Q: The target is a thioredoxin-dependent peroxiredoxin, and the binder is an 88-residue minibinder.

Target: MVAEGKKAPSFTLPDKDGSKYRLASSEADYTVLFFYPKDNTPGCTIEAKEFSKDINKFKKLNVEVVGVSGGDVDSKVKFAKKHKLKTRLLADKDFKVSQKYGFYGKKSFMGKTFNGIKRSTVILDKNRKVIKVFDRVKPRGHSKEVLEFIRSLTSQ

Starting design: GFEKREEELAKDVKDFVKKKEGEGYDVEVIVIIERLKDGNLKVSVDIQTEEGDVVSFSFESDDLKIKDSPALSEEDAEVLKEIVKKYL

Computed backbone of the complex, before any changes:
């Protein structure tokens, strides 16, 4: 389970482009990992499109933006193609990385329970230190929220 | 576009949830309506609570597909279908 001030677990996951993404090999000054419940749902689409719209602003700050969700690589390819998404999208098919980060767990609604990814975002520095955890993320406006937070770090 | 219908449908779904859970229940609903190549509409709905995204479903060609979260009761699924149909 990730916590601010602590080192986040490393991982390797397949990316939508067929390559392997290794968190430990990232050279970005900051890495934004956004964990989202499922490809092609309205909220996840809004969130991923907003991060994609802002991708060049993140790049100017030497910030890497990486989406993580269940499903396979083919699902990530189709999701990215349909919505012209520009972030990395990683397939956490068995939810092991999401569980290790503490963003996969029990939810309930109308008397029924189930497990799923809890929409969350973590910002890591280049040493994988957790700088910020956003839990209970609402998709609209979240990319701007993350961008403003990172700008506040780099401006002082 | 579909923006007004999306907003009205979201309100109706939110009202349904509040009727079931309580008027003070903290719920947000996101609706996307898109026209498919065959001219029919696809409606996608997310329901969000303080526990996060709890229901995601779509409606297309008279078929309701639940994409994430537990299966809704048959009764609740039928009510949601009827709510969506008002906006088609």
């Amino acid at each position: 389970m990730v916590a601010e001030g602590k080192k986040a677990p490393s991982f390797t996951l397949p990316d939508k482009d067929g390559s392997k993404y290794r968190l430990a090999s990232s050279e970005a000054d900051y890495t934004v990992l956004f964990f989202y419940p499922k490809d092609n749902t309205p909220g996840c689409t809004i969130e991923a499109k907003e991060f994609s719209k802002d991708i060049n602003k993140f790049k100017k700050l030497n910030v890497e933006v990486v989406g993580v969700s269940g499903g396979d690589v083919d699902s990530k390819v189709k999701f990215a193609k349909k919505h012209k998404l520009k972030t990395r999208l990683l397939a956490d098919k068995d939810f092991k990385v999401s569980q290790k980060y503490g963003f996969y767990g029990k939810k309930s609604f109308m008397g029924k329970t189930f497990n799923g990814i809890k929409r969350s975002t973590v910002i890591l520095d280049k040493n994988r230190k957790v700088i910020k955890v956003f839990d209970r993320v609402k998709p609209r406006g979240h990319s701007k929220e993350v961008l403003e937070f990172i700008r506040s770090l780099t401006s002082q | 576009g579909f923006e007004k219908r999306e907003e009205e449908l979201a309100k109706d779904v939110k009202d349904f949830v509040k009727k079931k859970e309580g008027e003070g229940y903290d719920v947000e609903v996101i609706v996307i309506i898109e026209r498919l190549k065959d001219g029919n509409l696809k409606v996608s709905v997310d329901i969000q609570t303080e526990e996060g995204d709890v229901v995601s479903f779509s409606f297309e060609s008279d078929d309701l597909k639940i994409k994430d979260s537990p299966a809704l009761s048959e009764e609740d699924a039928e009510v949601l279908k009827e709510i969506v149909k008002k906006y088609l």

How do they sit together?

A: The structures and outcomes here are all computed, with effects judged by comparing predicted interfaces rather than by measurement. The binder's first helix and second and third strands gather around target F109, M110 and F114. Its sheet also covers target P42, at the start of a helix, while binder D53 and E34 form salt bridges with target R119 and K82. Every change is in the binder.

Q: The first step is E21A/S69A. Helix residue E21 rests on target M110 and hydrogen-bonds to its backbone; loop residue S69 touches target F114. How is the variant predicted to rank against the start?

A: About level, so the start stays. A21 only grazes M110 and A69 has no steady contact. Small gains elsewhere, including binder I30 against target R140, may compensate.

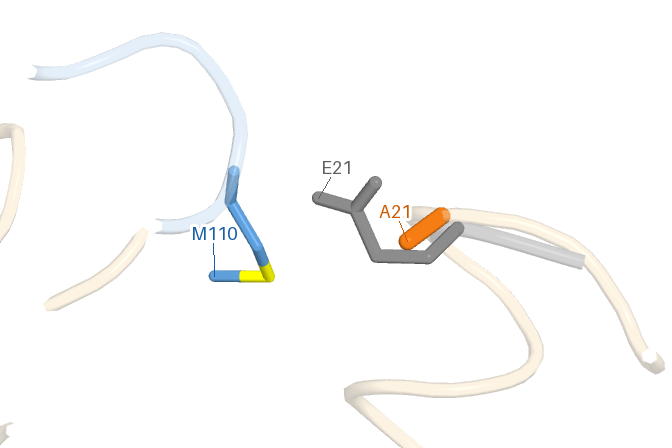
E21A beside target M110, with the old side chain gray, the new one orange and target residues blue. In every panel, a dashed line is a polar contact in that particular model; some don't hold up in repeat predictions, and the text doesn't count them.

Q: Next is E21Y/S44D/D46E. On the second strand, S44 and D46 lie against target P42, and D46 hydrogen-bonds to the target's G43 backbone. Is this a predicted improvement?

A: Yes, and it becomes the best design so far. Y21 keeps the backbone bond and covers both target F109 and M110, while D44 stays on P42. E46, one carbon longer than aspartate, adds a hydrogen bond to target T41 and a salt bridge with target R119. Both that reach and the aromatic ring could contribute.

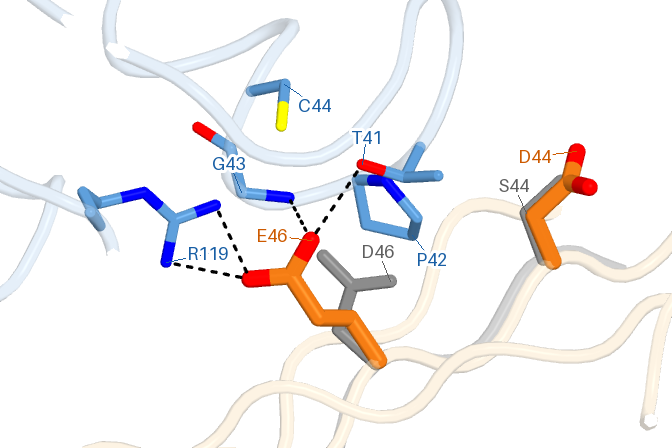
D46E and S44D with target T41, P42, G43, C44 and R119.

Q: In S73T/D76G, loop residue S73 brushes target K112, and D76, in the second helix, brushes target M110. Does the model favor this?

A: It seems indifferent, so neither change is kept. T73 makes only glancing contacts and G76 no steady ones. Both positions appear peripheral.

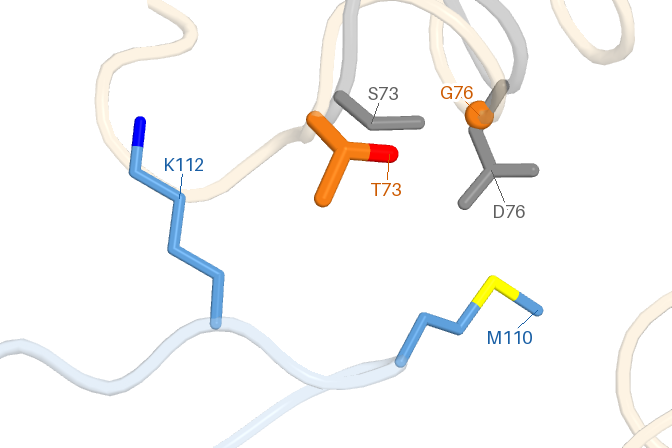
S73T and D76G near target M110 and K112.

Q: Consider I32D/Q48A/L72Q. Strand residue I32 lies on target P42, strand residue Q48 hydrogen-bonds to target R119 and the V137 backbone, and loop residue L72 meets target F109. Is less affinity expected?

A: Yes, less, and the variant is dropped. A48 loses both bonds, D32 puts a charge against the proline, and Q72 leaves F109 for target M110, G111 and K112. Lost hydrogen bonds and poorer nonpolar packing may both matter.

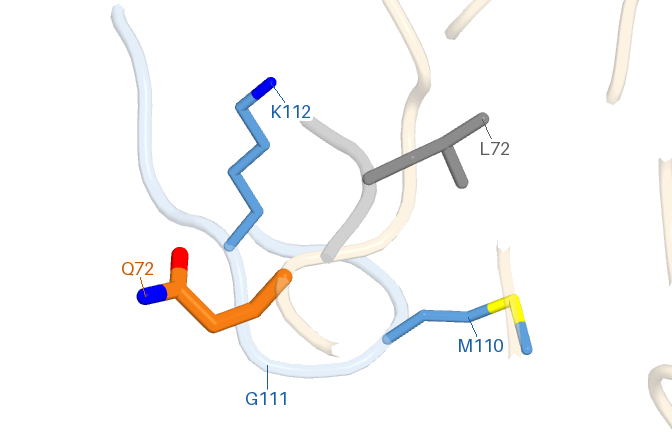
L72Q with target M110, G111 and K112, the old binder laid onto the new pose.

Q: K20E/I32N/E46V alters K20, which lies against target M110 from the first helix, I32 on target P42, and E46 with its bonds to target T41, G43 and R119. How does predicted affinity change?

A: It probably falls sharply, and the variant is discarded. The model cannot place it confidently, so its contacts are unknown. Valine cannot supply glutamate's side-chain bonds, but the other changes may share the blame.

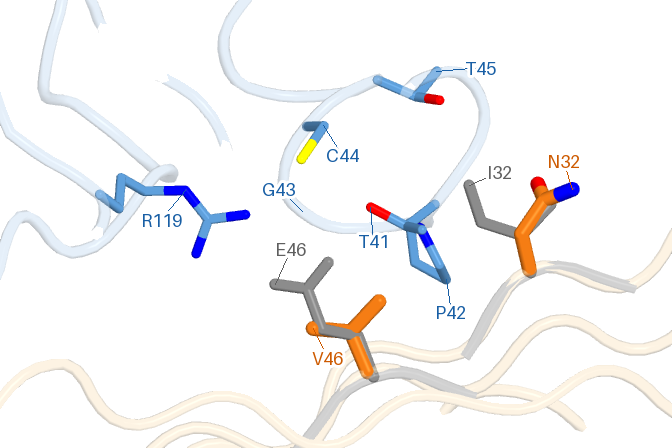
E46V and I32N with target T41 to T45 and R119, the variant laid onto the earlier design's pose.

Q: In K20R/I47E/L72F, K20 touches target M110, while strand residue I47 and loop residue L72 touch target F109. Where does the model rank it?

A: Far below the best design so far, which stands. No reliable binding arrangement emerges. A charge at 47 beside the phenylalanine ring is a plausible cause, though the larger residues at 20 and 72 could also interfere.

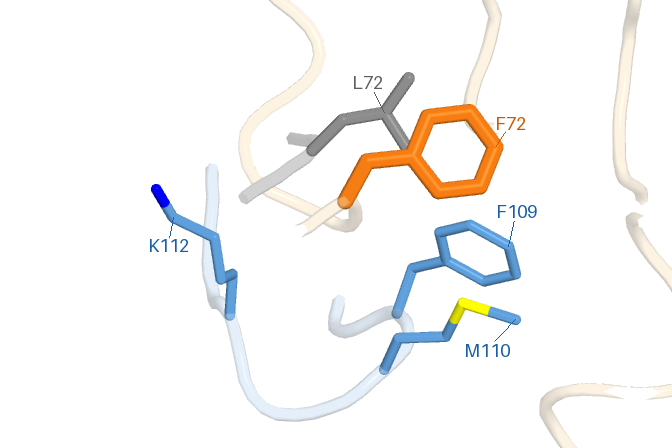
L72F with target F109, M110 and K112, the variant laid onto the earlier design's pose.

Q: Then comes I32M/A71S/E75K. I32 touches target P42, loop residue A71 touches target F114, and helix residue E75 has no steady partner. Does the prediction improve?

A: Yes, and all three carry forward. M32 spans target P42, T45 and I46. S71 merely skims target K112, K75 has no steady contact, and binder Y21 slips off target F109. Methionine's long, flexible, nonpolar chain is the likeliest explanation, though it is not isolated.

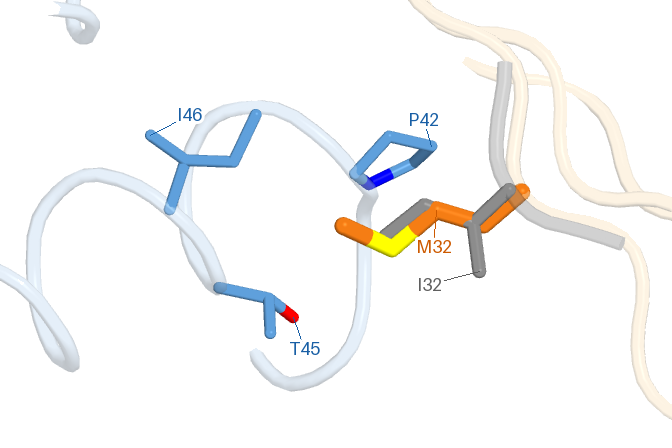
I32M with target P42, T45 and I46.

Q: E46D/F59L/S71A changes E46, bonded to target T41, G43 and R119; strand residue F59, with no steady target contact; and S71, skimming target K112. Is binding predicted to be favored or disfavored?

A: Disfavored, so the changes go. D46 retains the salt bridge and backbone bond but loses T41. A71 regains target F114, L59 makes no steady contact, and binder V17 and K20 lose their packing on target M110. The shorter acid may fit less well, although the loosened helix could matter too.

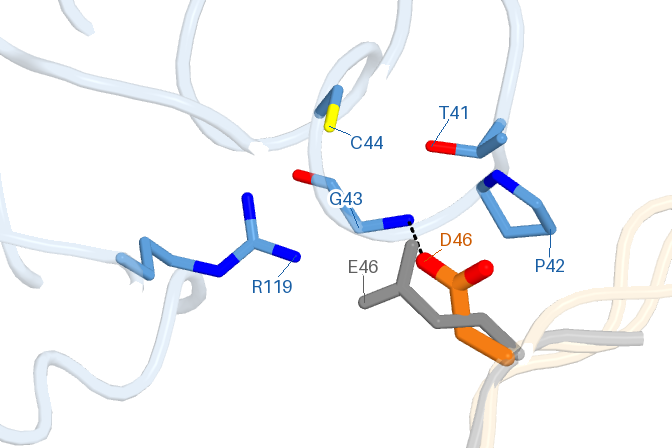
E46D with target T41, P42, G43, C44 and R119.

Q: E28N/M32R involves the first strand, where E28 grazes target K138 and M32 covers target P42, T45 and I46. Does the variant hold less predicted affinity?

A: Yes, and it is set aside. N28 loses its contact. R32 hydrogen-bonds to target T45 and the N40 backbone, but gives up I46 and approaches target K82. Charge repulsion and lost packing probably outweigh the new bonds.

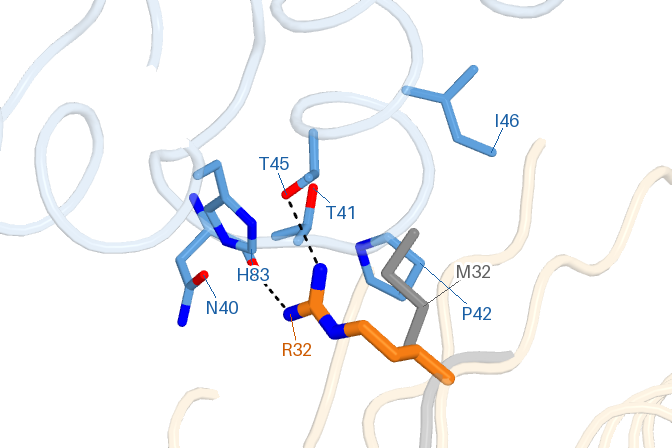
M32R with target N40, T41, P42, T45, I46 and H83.

Q: Y21E/M32I restores two starting residues, replacing Y21 on target M110 and M32 on target P42, T45 and I46. What happens to computed affinity?

A: It probably drops, so Y21 and M32 stay. E21 hardly reaches M110 and lacks the backbone bond, while I32 touches only P42. At least one of the larger residues evidently helps.

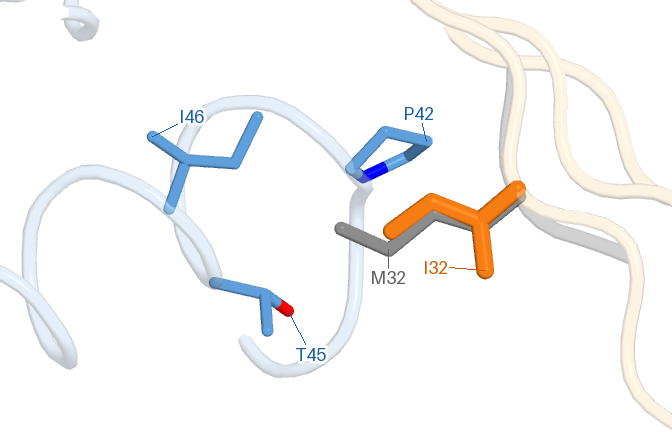
M32I with target P42, T45 and I46.

Q: In D26E/D44S/T49S, loop residue D26 forms a salt bridge with target K138, and strand residues D44 and T49 touch target P42 and F109, respectively. How does its predicted rank compare?

A: Level with the best design so far, which remains. E26 loses the bridge, but both serines keep their contacts. Binder Y25 and V27 take up target F109 as the first helix loses some packing. Neither the bridge nor an acid at 44 looks essential.

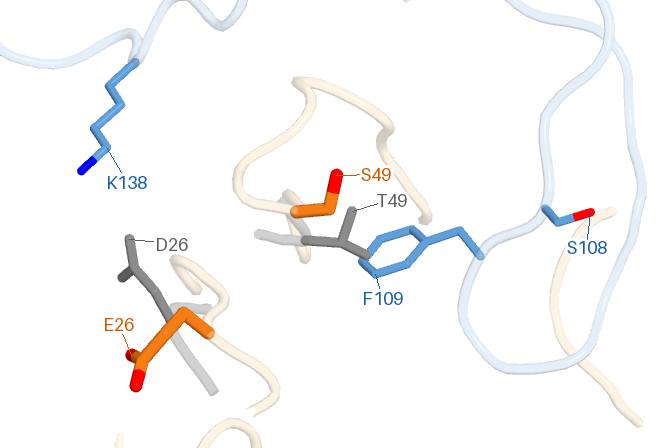
T49S and D26E with target S108, F109 and K138.

Q: V45L/Q48E/V54Q changes three strand residues. V45 grazes target P42, Q48 bonds to target R119 and V137, and V54 touches target P37 and bonds through its backbone to target K107. Is an improvement expected?

A: No, it is roughly equal and is not kept. L45 still only grazes, and Q54 adds a hydrogen bond to K107. E48 trades its bonds for a salt bridge with target K138, which binder D26 loses. The exchanges may cancel.

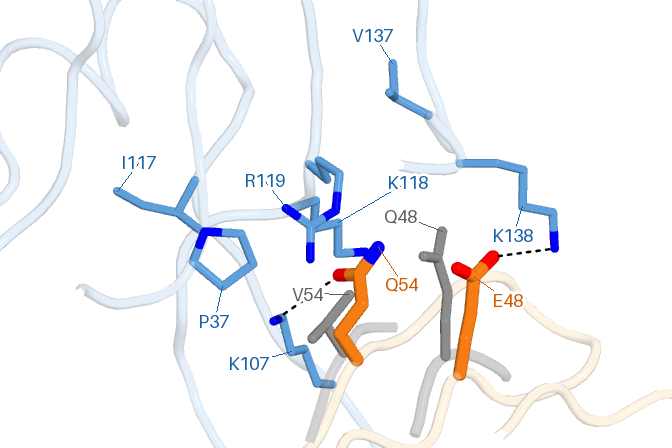
V54Q and Q48E with target P37, K107, R119, V137 and K138.

Q: In F57L/D76N, strand residue F57 has no steady target contact and D76 brushes target M110. Does this help or hinder modelled binding?

A: Neither, it seems, and the design stays as it is. N76 settles against M110 while L57 remains out of contact. That extra packing at the rim apparently adds little.

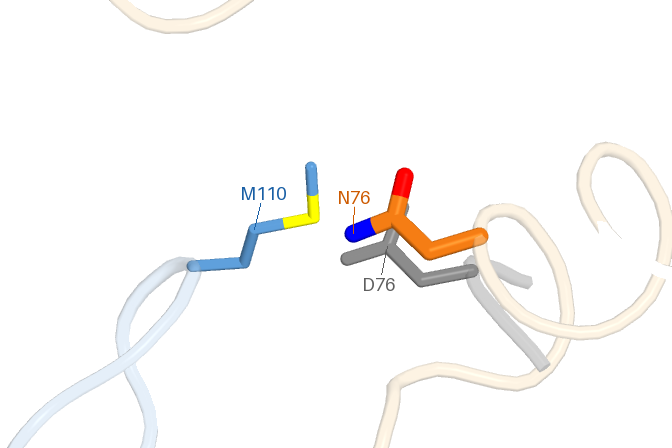
D76N beside target M110.

Q: K20T/E28D/M32I replaces K20 on target M110, E28 near target K138, and M32 across target P42, T45 and I46. Is the predicted affinity lower?

A: Yes, so nothing carries forward. D28 takes over the K138 salt bridge from binder D26, but T20 and binder F16 leave M110, and I32 again reaches only P42. Reduced packing at both patches is the likely cost.

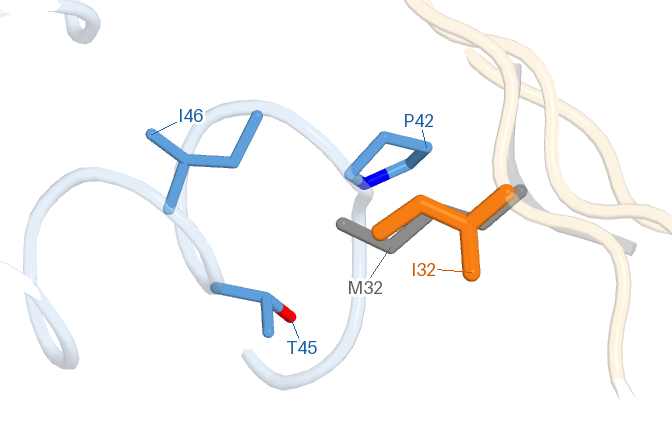
M32I with target P42, T45 and I46.

Q: F59L/I66L changes a third-strand residue and a loop residue, neither in steady contact with the target. How does expected affinity respond?

A: It probably rises, making this the best design so far. Neither leucine makes a steady contact, though the backbone of binder D68 gains a hydrogen bond to target K38. The loop may settle differently, but direct contacts do not explain the gain.

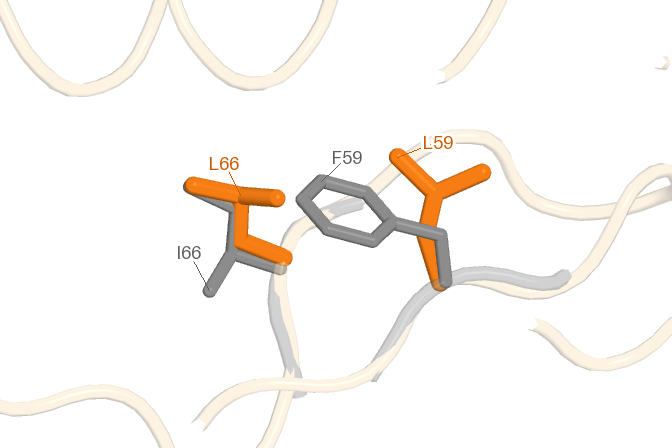
F59L and I66L, with no target residue close enough to be drawn.

Q: In I47N/E51L/V54L, I47 lies on target F109, loop residue E51 skims target R136, and V54 meets target P37 and K107. Where does the prediction place it?

A: Far below the best design so far, with no dependable placement on the target, so it is dropped. As with I47E, a polar residue replaces a nonpolar partner of F109. That makes position 47 a suspect, though it is never changed alone.

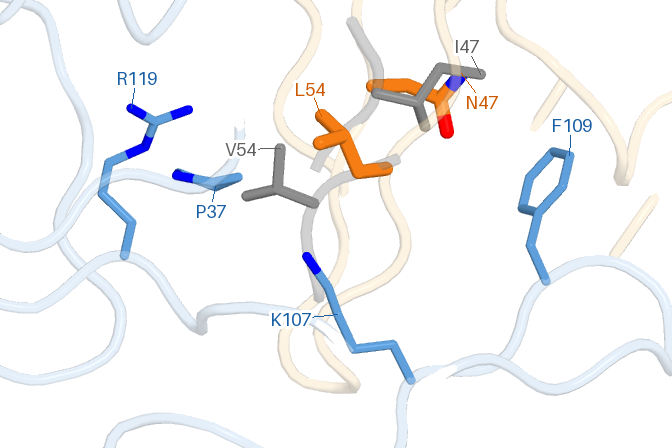
V54L and I47N with target P37, K107, F109 and R119.

Q: With Y21W/E34D/Q48A, Y21 packs against target M110 and bonds to its backbone, strand residue E34 pairs with target K82, and Q48 bonds to the target's V137 backbone. Is it a predicted improvement?

A: No, a large step backward, and it is not kept. W21 covers target F109 and M110 without the hydrogen bond, A48 loses its bond too, and D34 keeps the salt bridge. Binder M32 also leaves target I46. Losing two bonds to the target's backbone may explain part of the fall.

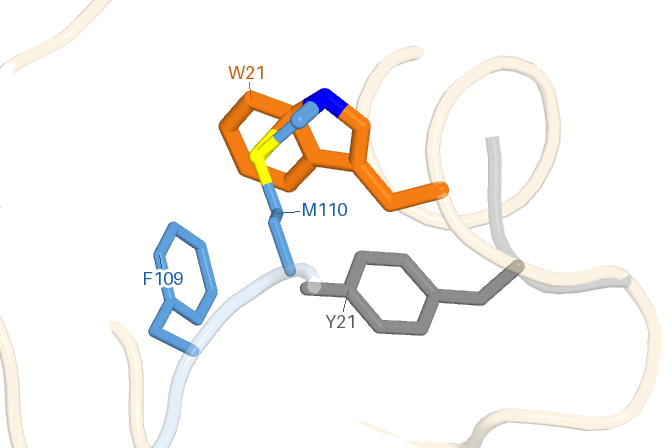
Y21W with target F109 and M110, the old binder laid onto the new pose.

Q: Which design is best overall?

A: The one carrying E21Y/I32M/S44D/D46E/F59L/I66L/A71S/E75K. It has a confidently modelled interface and is predicted to bind far better than the start.

Final design: GFEKREEELAKDVKDFVKKKYGEGYDVEVIVMIERLKDGNLKVDVEIQTEEGDVVSFSLESDDLKLKDSPSLSEKDAEVLKEIVKKYL

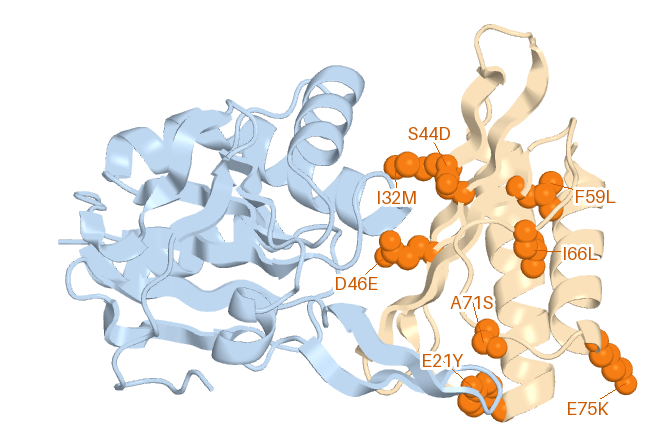
The final complex, with the target pale blue, the binder pale orange and side chains that differ from the start as orange spheres.

Q: What does this target want from a binder?

A: The predictions favor covering two nonpolar patches. Target F109 and M110 are enclosed by binder F16, V17, K20, Y21, I47, T49, V55 and L72, with tyrosine at 21 adding a hydrogen bond and isoleucine preferred at 47. The target's P42, T45 and I46 patch suits binder I30 and a long, uncharged methionine at 32.

Between the patches, the predictions favor binder glutamate at 46, reaching target T41, G43 and R119, and a polar side chain such as glutamine at 48. They disfavor variants with polar residues at 47, charges at 32, shorter side chains at 46 or alanine at 48, while binder positions 44, 73 and 76 appear tolerant. Since the changes come in groups, each of these preferences is an inference.